A site that mixes exposed nonpolar surface with amides and positive charges poses a double problem: a binder must shield the first from water while leaving the others with suitable partners. On this bacterial cold shock protein of the CspA family, a helix presents isoleucine, serine and glutamine, while nearby loops and strands supply histidine, asparagines, lysines and arginines.

Target sequence: MVKGSVKNWNADRGYGFIISDEGDDIFVNANDLHISLQKRGLREGDRVKFDIKTDMKGDRAVNVRLDV

Starting antibody Fv: VH: QVQLQQSGPGLVKPSQTLSLTCAISGDSINTKGAWWNWIRQSPSRGLEWLGRISYGGGWSNDYALSVKSRITINPDTSKNQFSLQLNSVTPEDTAVYYCARIGFDEELLRSIWGQGTLVTVSS VL: DIQMTQSPSSLSASVGDRVTITCRASQTIDDDLAWYQQKPGKAPKLLIYAADKLQSGVPSRFSGSGSGTDFTLTISSLQPEDFATYYCQQYENLFTFGQGTKVEIK

Computed backbone of the complex, before any changes:
Amino acid sequence: MVKGSVKNWNADRGYGFIISDEGDDIFVNANDLHISLQKRGLREGDRVKFDIKTDMKGDRAVNVRLDV
Amino acid sequence: QVQLQQSGPGLVKPSQTLSLTCAISGDSINTKGAWWNWIRQSPSRGLEWLGRISYGGGWSNDYALSVKSRITINPDTSKNQFSLQLNSVTPEDTAVYYCARIGFDEELLRSIWGQGTLVTVSS
Amino acid sequence: DIQMTQSPSSLSASVGDRVTITCRASQTIDDDLAWYQQKPGKAPKLLIYAADKLQSGVPSRFSGSGSGTDFTLTISSLQPEDFATYYCQQYENLFTFGQGTKVEIK
């Protein structure tokens, strides 16, 4: 489980970026949000926790939810 | 008021494909944030989540690892329905199958289940 | 895979008894836990979500507690209509159900 802050979120396009606590810039897609955020979405500055999935296009954040 | 109505055959022979359909009324299948699920239940295994589809930045799906090689869930937006296809069935796939709209977002909490369909896999 | 283990598998109790059912996750699920009631021939009904939040229309004798890996459903004063099977379900990552607890009224 990795932690970070939402750098930006494009609600209309359904994607954004997270800056991890270790300083990595990580892509997030609306389809990879935890079920608790599917309606709410992300907001710039949200503290989040997530897993990293690696595929042919690189790393992305998955199962992303608020870190409260 | 959202309702889910299931249809499909209740008897399937081993090695064939189990096919079920869930018709949605009172809501649209592509409602953003809605997760559309298939869940089955047998006396020996209890409730078992099989998979889901949802619409967000496009259609996405997730399947339970135990059935991932055999399962497909598809939307049909023109009919406001979604389907289950489970290939190469065995008697261990005998269960009551439910479709369900399940959400735990506090802005839209939903737990709405279809009526259930008993599917028996037998020669 | 997140495994959910319920105990007991079944129990018998009298009307008016306090009943507790436990559910254990194989890893932390924070408070992403739901409890369902199921009566024969019917689909499961959501009772509790987020470990301790009561769904609308559910009697106040039902309560939930716990976080992390250990969770409890409590029925403070068992009623005849509470004869059912109860399931926990995690939603931290996809869905996993517990194996169920059958509550029989003595």
């Amino acid at each position: 489980m990795v932690k970070g802050s939402v750098k930006n979120w494009n609600a209309d396009r359904g994607y954004g970026f997270i800056i991890s606590d270790e300083g990595d810039d990580i892509f997030v897609n609306a389809n990879d949000l935890h079920i608790s955020l599917q309606k709410r979405g992300l907001r710039e500055g949200d503290r989040v926790k997530f897993d990293i999935k690696t595929d042919m296009k690189g790393d992305r954040a998955v199962n992303v939810r608020l870190d409260v | 008021q959202v309702q889910l109505q299931q249809s499909g055959p209740g008897l399937v022979k081993p090695s064939q494909t189990l096919s079920l359909t869930c018709a949605i009324s009172g809501d649209s299948i592509n409602t953003k944030g809605a997760w559309w699920n298939w869940i089955r239940q047998s006396p020996s295994r209890g409730l078992e989540w099989l998979g889901r589809i949802s619409y967000g930045g496009g259609w996405s799906n997730d399947y339970a690892l135990s059935v991932k090689s055999r399962i497909t869930i598809n939307p049909d937006t023109s009919k406001n329905q979604f389907s289950l296809q489970l290939n190469s069935v065995t008697p261990e796939d005998t269960a009551v199958y439910y479709c369900a709209r399940i959400g735990f977002d506090e802005e839209l909490l939903r737990s709405i289940w279809g009526q259930g369909t008993l599917v028996t896999v037998s020669s | 895979d997140i495994q959910m283990t319920q105990s007991p598998s079944s129990l018998s109790a009298s009307v008016g008894d306090r009943v507790t059912i436990t559910c254990r996750a194989s890893q932390t699920i924070d408070d992403d836990l739901a409890w369902y009631q199921q009566k024969p021939g019917k689909a499961p009904k959501l009772l509790i979500y987020a470990a301790d939040k009561l769904q609308s229309g559910v009697p106040s004798r039902f309560s939930g507690s716990g976080s992390g890996t250990d969770f409890t459903l409590t029925i403070s004063s068992l009623q005849p209509e509470d004869f059912a099977t109860y399931y926990c379900q995690q939603y931290e990552n996809l869905f996993t159900f517990g194996q169920g607890t059958k509550v029989e009224i003595k």

Binder residues are marked HC for heavy chain or LC for light chain, and unmarked residues belong to the target. Numbering runs sequentially along each chain. All structures here are predicted, and every change in binding is computed from them rather than measured.

At the start, HC W35, HC F104, LC Y91 and LC F95 gather around I35. LC D30 forms a salt bridge with K49, and LC D32 and LC E92 both pair with R65.

## Design 1: HC 35 and 54

Two substitutions come together, W to N at HC position 35 and S to F at HC position 54. The tryptophan lies against H34, I35 and Q38 and hydrogen bonds to Q38, while the serine has no lasting contact.

The modelled interaction gets stronger, and both substitutions are carried forward. HC N35 keeps the bond to Q38 with a much smaller side chain, and HC F54 rests against N31 and Q38, although LC E92 loses its packing against R65. An aromatic face over two flat amides may repay the loss of the indole, but neither substitution can be credited alone.

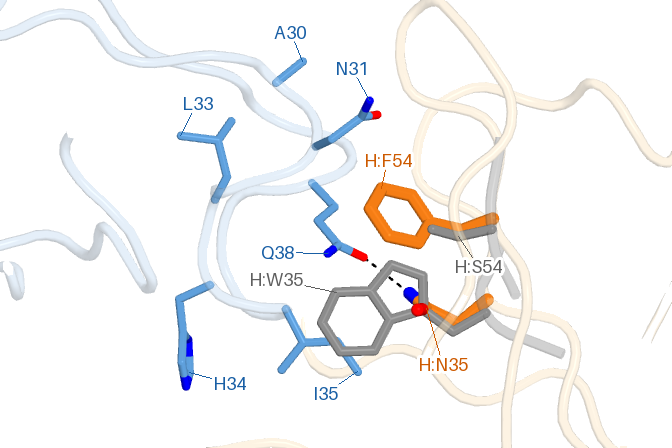
W to N at HC position 35 and S to F at HC position 54 near N31, H34, I35 and Q38, with old side chains gray, new ones orange and target residues blue. The close-ups each come from a single predicted structure, whose polar contacts are dashed; some don't hold up in repeat predictions, and the text doesn't count them.

## Design 2: HC 58

G to E at HC position 58 adds an acid where glycine only grazes N31. Predicted binding is essentially unchanged, and the substitution is not kept. HC E58 bonds to N31 through its backbone, which suggests that the carboxylate itself adds little.

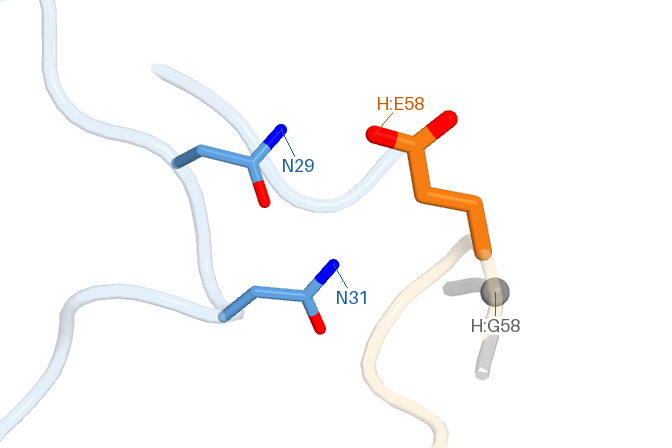
G to E at HC position 58, beside N29 and N31.

## Design 3: LC 91

Y to N at LC position 91 replaces a tyrosine that covers H34 and I35 and bonds to H34 through its backbone. The predicted effect is strongly negative. No reliable bound arrangement emerges, so the new contacts are unknown. Asparagine could in principle keep the backbone bond, making loss of the ring the likelier cause.

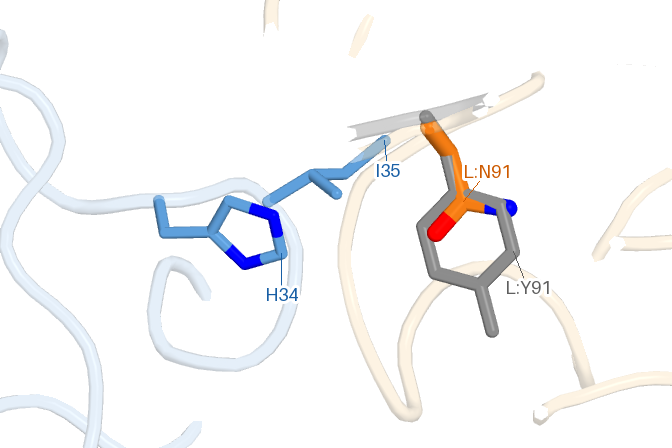
Y to N at LC position 91, overlaid on the earlier pose with H34 and I35.

## Design 4: HC 105 and LC 92

This design combines D to E at HC position 105 with E to D at LC position 92. HC D105 touches S36 and K39 and bonds to the backbone of R40. LC E92 makes backbone hydrogen bonds to H34 and N63, and a further bond to N63.

The modelled interaction gets much weaker, and the complex cannot be placed with confidence. Both charges are conserved, so side chain length probably matters at one or both positions: a single methylene can move a carboxylate out of hydrogen bonding range.

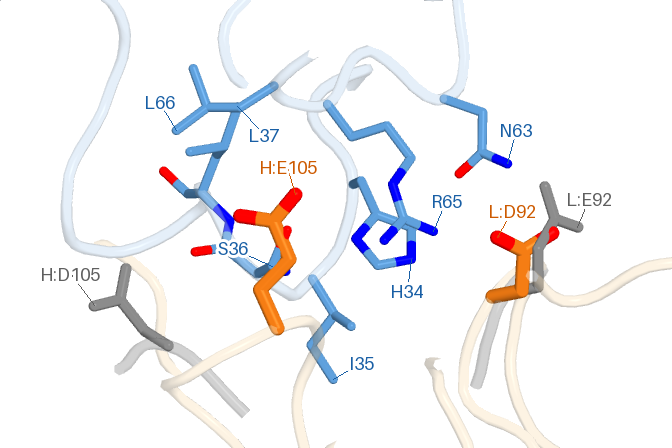
D to E at HC position 105 and E to D at LC position 92, overlaid on the earlier pose near H34, S36, N63 and R65.

## Design 5: HC 105 and LC 32

D to N at HC position 105 accompanies D to Y at LC position 32. The first aspartate meets S36, K39 and the R40 backbone; the second bonds to H34 and pairs with R65.

This design is expected to be a far weaker binder than the best design so far, and its pose is uncertain. Removing two negative charges beside basic target residues may be costly, though their shares cannot be separated.

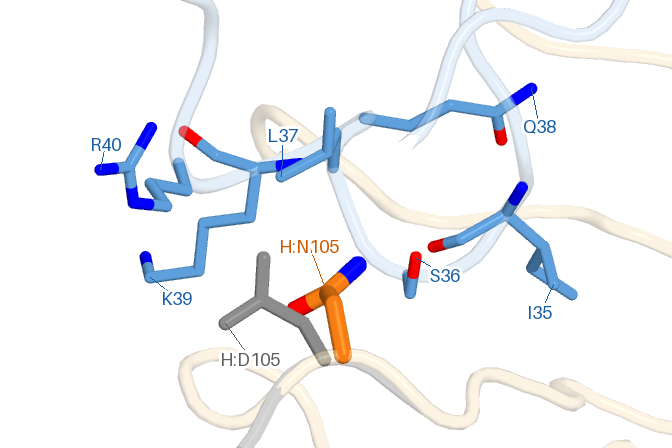
D to N at HC position 105, overlaid on the earlier pose near S36, K39 and R40.

## Design 6: HC 57

G to V at HC position 57 puts a branched side chain on a residue that only brushes N31. The predicted effect is positive, and the valine is carried forward. It settles against G14 and A30, while its backbone hydrogen bonds to N31. These two small target residues plausibly leave room for a compact nonpolar group to approach closely.

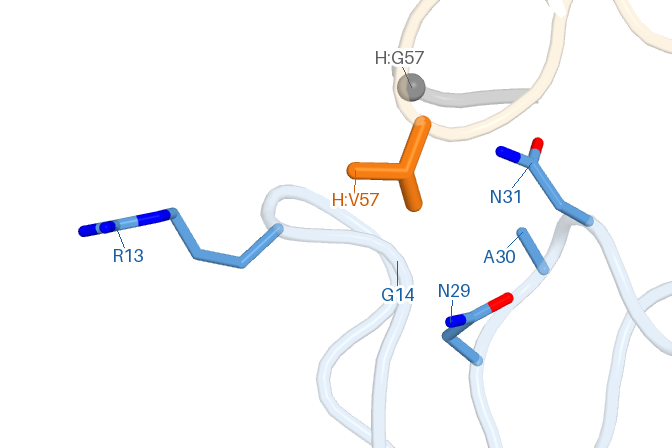
G to V at HC position 57, with G14, A30 and N31.

## Design 7: HC 33 and 107

G to H at HC position 33 is paired with E to Q at HC position 107. The glycine has marginal contact with Q38 and K39. In the best design so far, the glutamate lies against R40 and forms a salt bridge with R43.

The modelled interaction gets far weaker, with no dependable structure to inspect. Glutamine cannot sustain the ion pair, and histidine may crowd the space beside the helix. Either could account for the result.

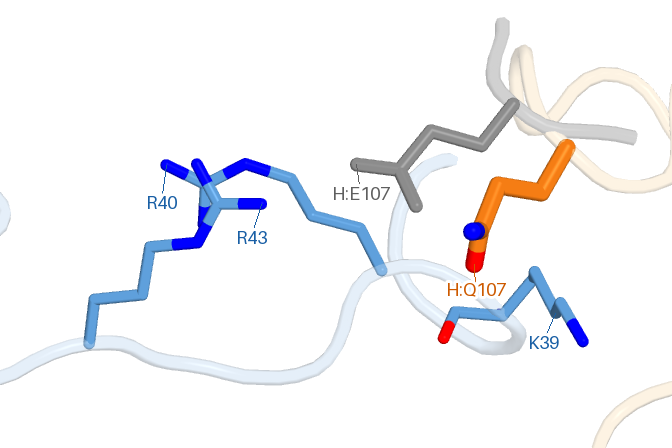
E to Q at HC position 107, overlaid on the earlier pose with K39, R40 and R43.

## Design 8: HC 33 and LC 91

Here G to L at HC position 33 joins Y to N at LC position 91. The glycine skims Q38 and K39, while the tyrosine contacts I35 and makes its backbone bond to H34.

A large negative effect is predicted, and the binding geometry is unresolved. The LC substitution is damaging by itself in design 3, so this result says little about leucine.

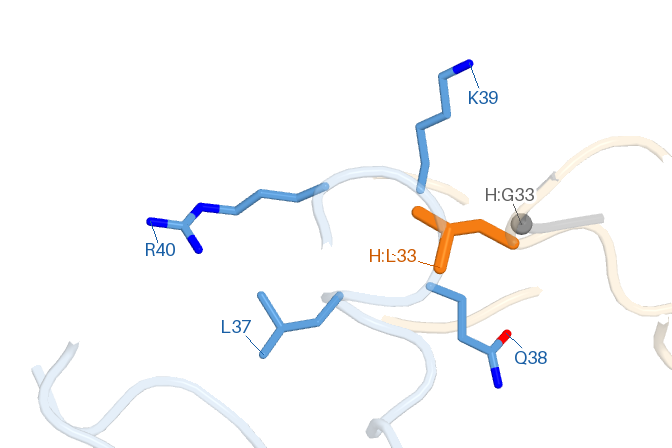
G to L at HC position 33, overlaid on the earlier pose near Q38 and K39.

## Design 9: HC 108

L to R at HC position 108 changes a leucine that rests against K39. The result is expected to be a much weaker binder, and no convincing complex is found. Lysine offers a hydrocarbon stem that leucine can cover, whereas arginine probably brings unwelcome positive charge toward K39 and R40.

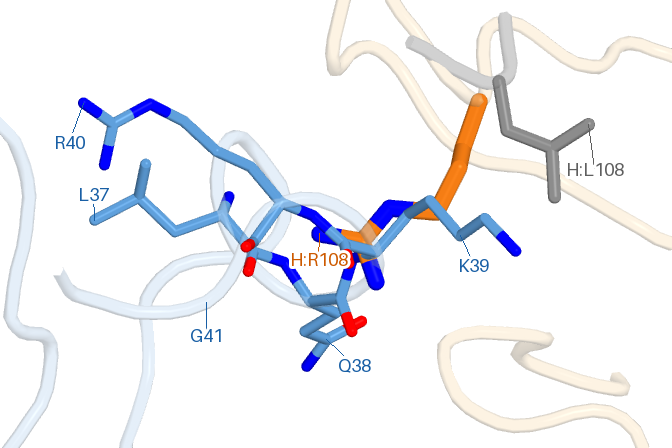
L to R at HC position 108, overlaid on the earlier pose near K39 and R40.

## Design 10: LC 91

Y to P at LC position 91 alters both the side chain touching I35 and the backbone that bonds to H34. The modelled interaction weakens sharply, leaving no trustworthy pose. Proline may distort the loop, but the simplest explanation, shared with asparagine, is the missing aromatic ring.

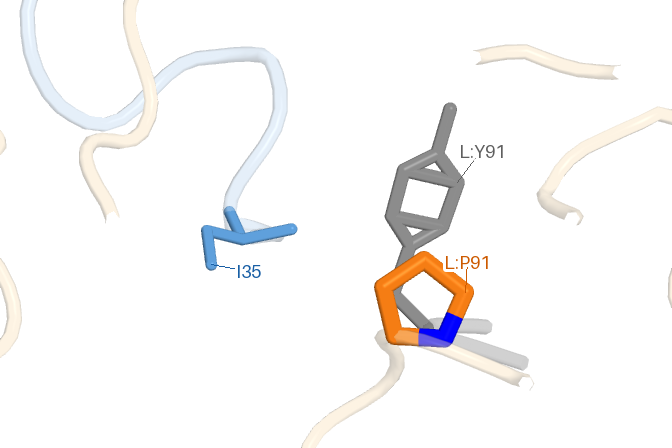
Y to P at LC position 91, overlaid on the earlier pose with I35.

## Design 11: HC 57 and 105

The substitutions are V to P at HC position 57 and D to P at HC position 105. The valine contacts G14, A30 and N31. The aspartate now lies along S36, L37, K39 and R40, bonding to the backbone of Q38, K39 and R40.

The predicted effect is large and negative, and the new contacts cannot be assigned. Proline has no side chain acceptor for the target's backbone, and it may also constrain either binder loop unfavorably.

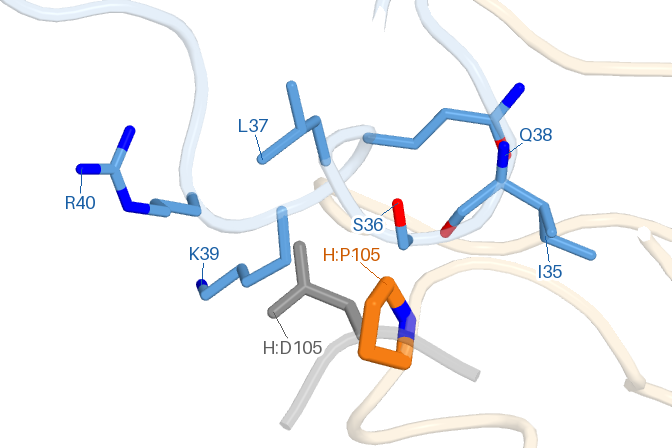
D to P at HC position 105, overlaid on the earlier pose along I35 to R40.

## Design 12: HC 56 and 104

G to W at HC position 56 comes with F to A at HC position 104. The glycine backbone bonds to N31, and the phenylalanine sits against I35.

The modelled interaction gets much weaker. HC W56 nevertheless reaches W9, A11, A30, Q38 and G41 and bonds to the A11 backbone, and HC A104 still touches I35. HC V57 shifts from G14 and A30 to R13, and both HC 56 and HC 57 lose their bonds to N31, although HC S60 gains contact there. A displaced loop, thinner cover over I35, or both may outweigh the broad new contact.

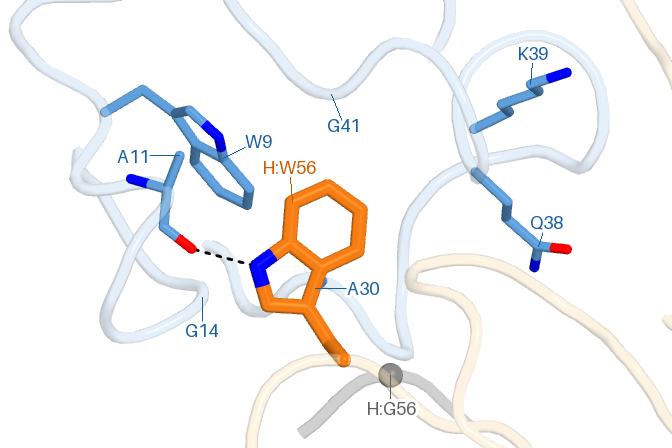
G to W at HC position 56, among W9, A11, A30, Q38 and G41.

## Design 13: HC 58 and LC 93

G to L at HC position 58 and N to F at LC position 93 enlarge residues that scarcely reach N31 and N63, respectively. A far weaker binder is expected, with no well-defined pose. Such light original contacts do not explain the loss, though crowding or altered loop shape is possible.

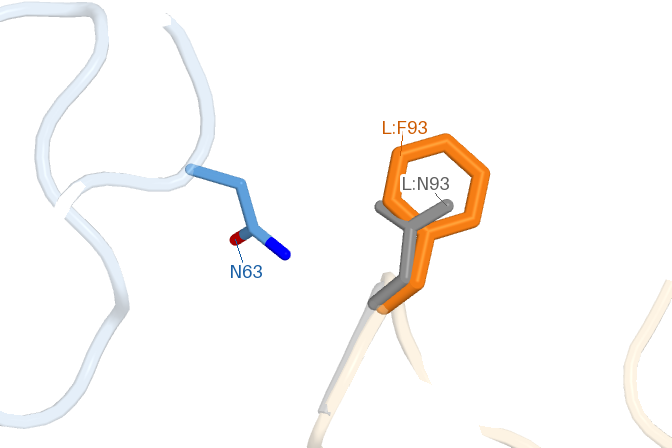
N to F at LC position 93, overlaid on the earlier pose with N63.

## Design 14: HC 102 and LC 32

I to Q at HC position 102 is combined with D to W at LC position 32. The isoleucine hardly meets I35, while the aspartate hydrogen bonds to H34 and forms a salt bridge with R65.

The modelled interaction gets much stronger, and both substitutions are carried forward. LC W32 lies against H34 and S36, while HC Q102 remains at the edge of I35. HC F104 gains contact with S36, HC S60 meets N31, and HC D105 forms a salt bridge with K39 while leaving S36 and L37. HC V57 loses contact with A30.

An indole covering the histidine may be worth more than polar bonds that compete with water. The contacts point toward the tryptophan, but an indirect contribution from the glutamine cannot be excluded. Since the acid at LC 32 is dispensable here, the loss in design 5 may owe more to HC 105, or to tyrosine fitting differently.

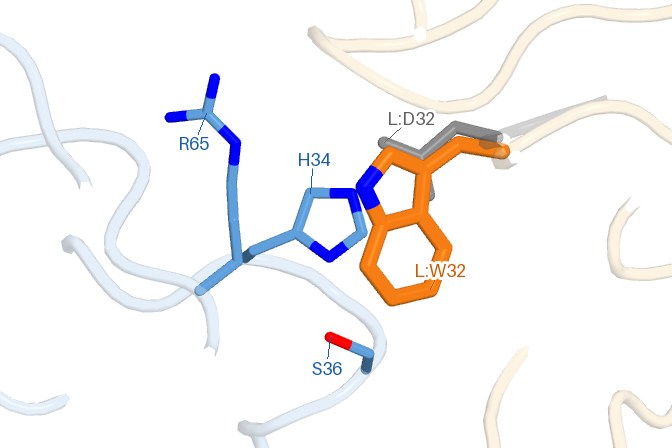
D to W at LC position 32, with H34, S36 and R65.

## Design 15: HC 35 and 58

This design introduces N to E at HC position 35 and G to E at HC position 58. The asparagine touches I35 and bonds to Q38, and the glycine grazes N31.

The predicted effect is strongly negative, and no reliable arrangement is obtained. Burying a carboxylate beside I35 could be costly, but this pair does not isolate that effect.

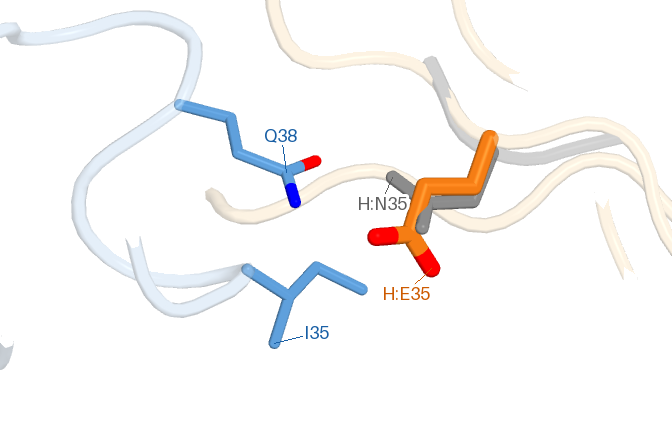
N to E at HC position 35, overlaid on the earlier pose with I35 and Q38.

## Design 16: HC 58

G to E at HC position 58 is now made alone on the best design so far, where the glycine still only brushes N31. The modelled interaction gets far weaker.

HC E58 again makes a backbone bond to N31. HC S60 trades packing for a hydrogen bond there, and HC D105 gains contacts with K39, but HC V57 no longer packs against N31, nor HC F104 against S36. The substitution is neutral in design 2, so its cost seems to depend on its surroundings, perhaps because it disturbs packing acquired since. It could also suffice to explain design 15.

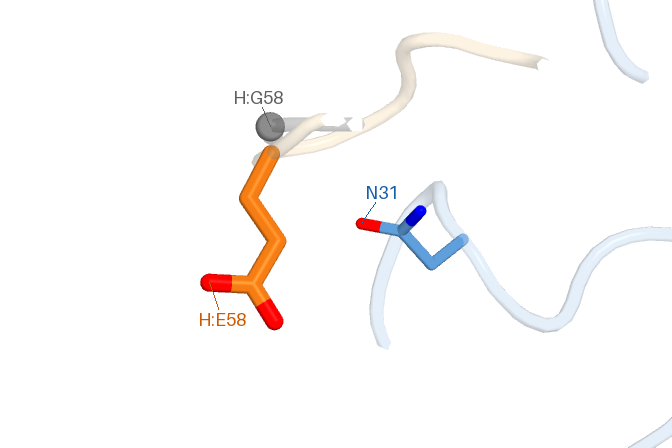
G to E at HC position 58, beside N31.

## Design 17: HC 32

K to I at HC position 32 replaces a lysine that lies against K39. Predicted binding stays about level, and the lysine is retained. The isoleucine makes only glancing contact with Q38 and K39, so relief of charge repulsion may offset lost packing, or the position may simply contribute little.

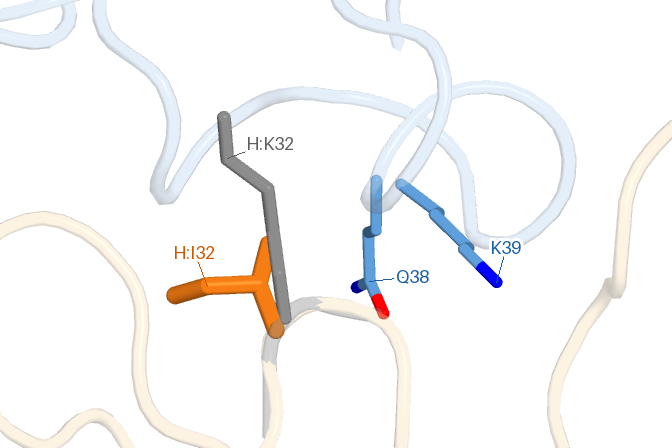
K to I at HC position 32, with Q38 and K39.

## What the predictions favor

The best design overall is design 14, which is expected to be a much stronger binder than the starting antibody. Its new residues are HC N35, HC F54, HC V57, HC Q102 and LC W32.

Final sequence: VH: QVQLQQSGPGLVKPSQTLSLTCAISGDSINTKGANWNWIRQSPSRGLEWLGRIFYGVGWSNDYALSVKSRITINPDTSKNQFSLQLNSVTPEDTAVYYCARQGFDEELLRSIWGQGTLVTVSS VL: DIQMTQSPSSLSASVGDRVTITCRASQTIDDWLAWYQQKPGKAPKLLIYAADKLQSGVPSRFSGSGSGTDFTLTISSLQPEDFATYYCQQYENLFTFGQGTKVEIK

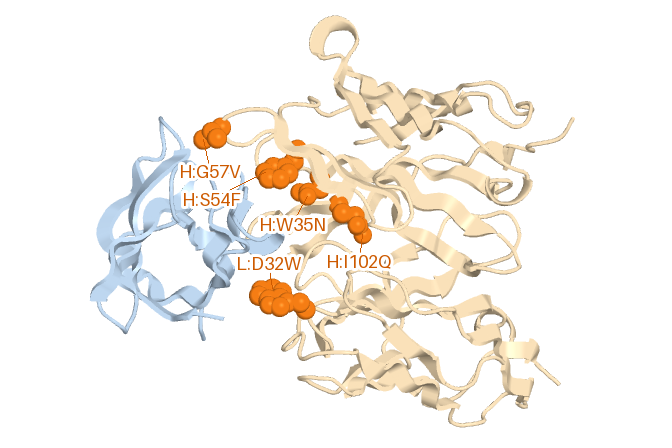
The whole final complex, with the target pale blue, the binder pale orange and side chains that differ from the start as orange spheres.

The predictions favor aromatic cover over H34, I35 and S36, supplied by LC W32, LC F95 and HC F104. They also favor tyrosine at LC 91, although its final contact is a backbone bond to H34. Around Q38, the preferred combination is a small neutral amide at HC 35 and an aromatic ring at HC 54. A compact nonpolar side chain at HC 57 suits the surface at G14, N29 and N31, with the backbones of HC G56 and HC V57 bonding to N31.

Around this center, acids meet the target's positive charges: HC D105 pairs with K39, LC D30 with K49 and LC E92 with R65. Every design that replaces HC D105 has much weaker predicted binding, though each carries a second substitution.

The predictions argue against arginine at HC 108, loss of the ring at LC 91, and glutamate at HC 58 once the surrounding packing is in place. With less certainty, because the substitutions come in pairs, they also disfavor bulk at HC G33 or HC G56, shrinking HC F104 and neutralizing HC E107. Added surface appears most useful when it preserves the hold on N31 and the helix.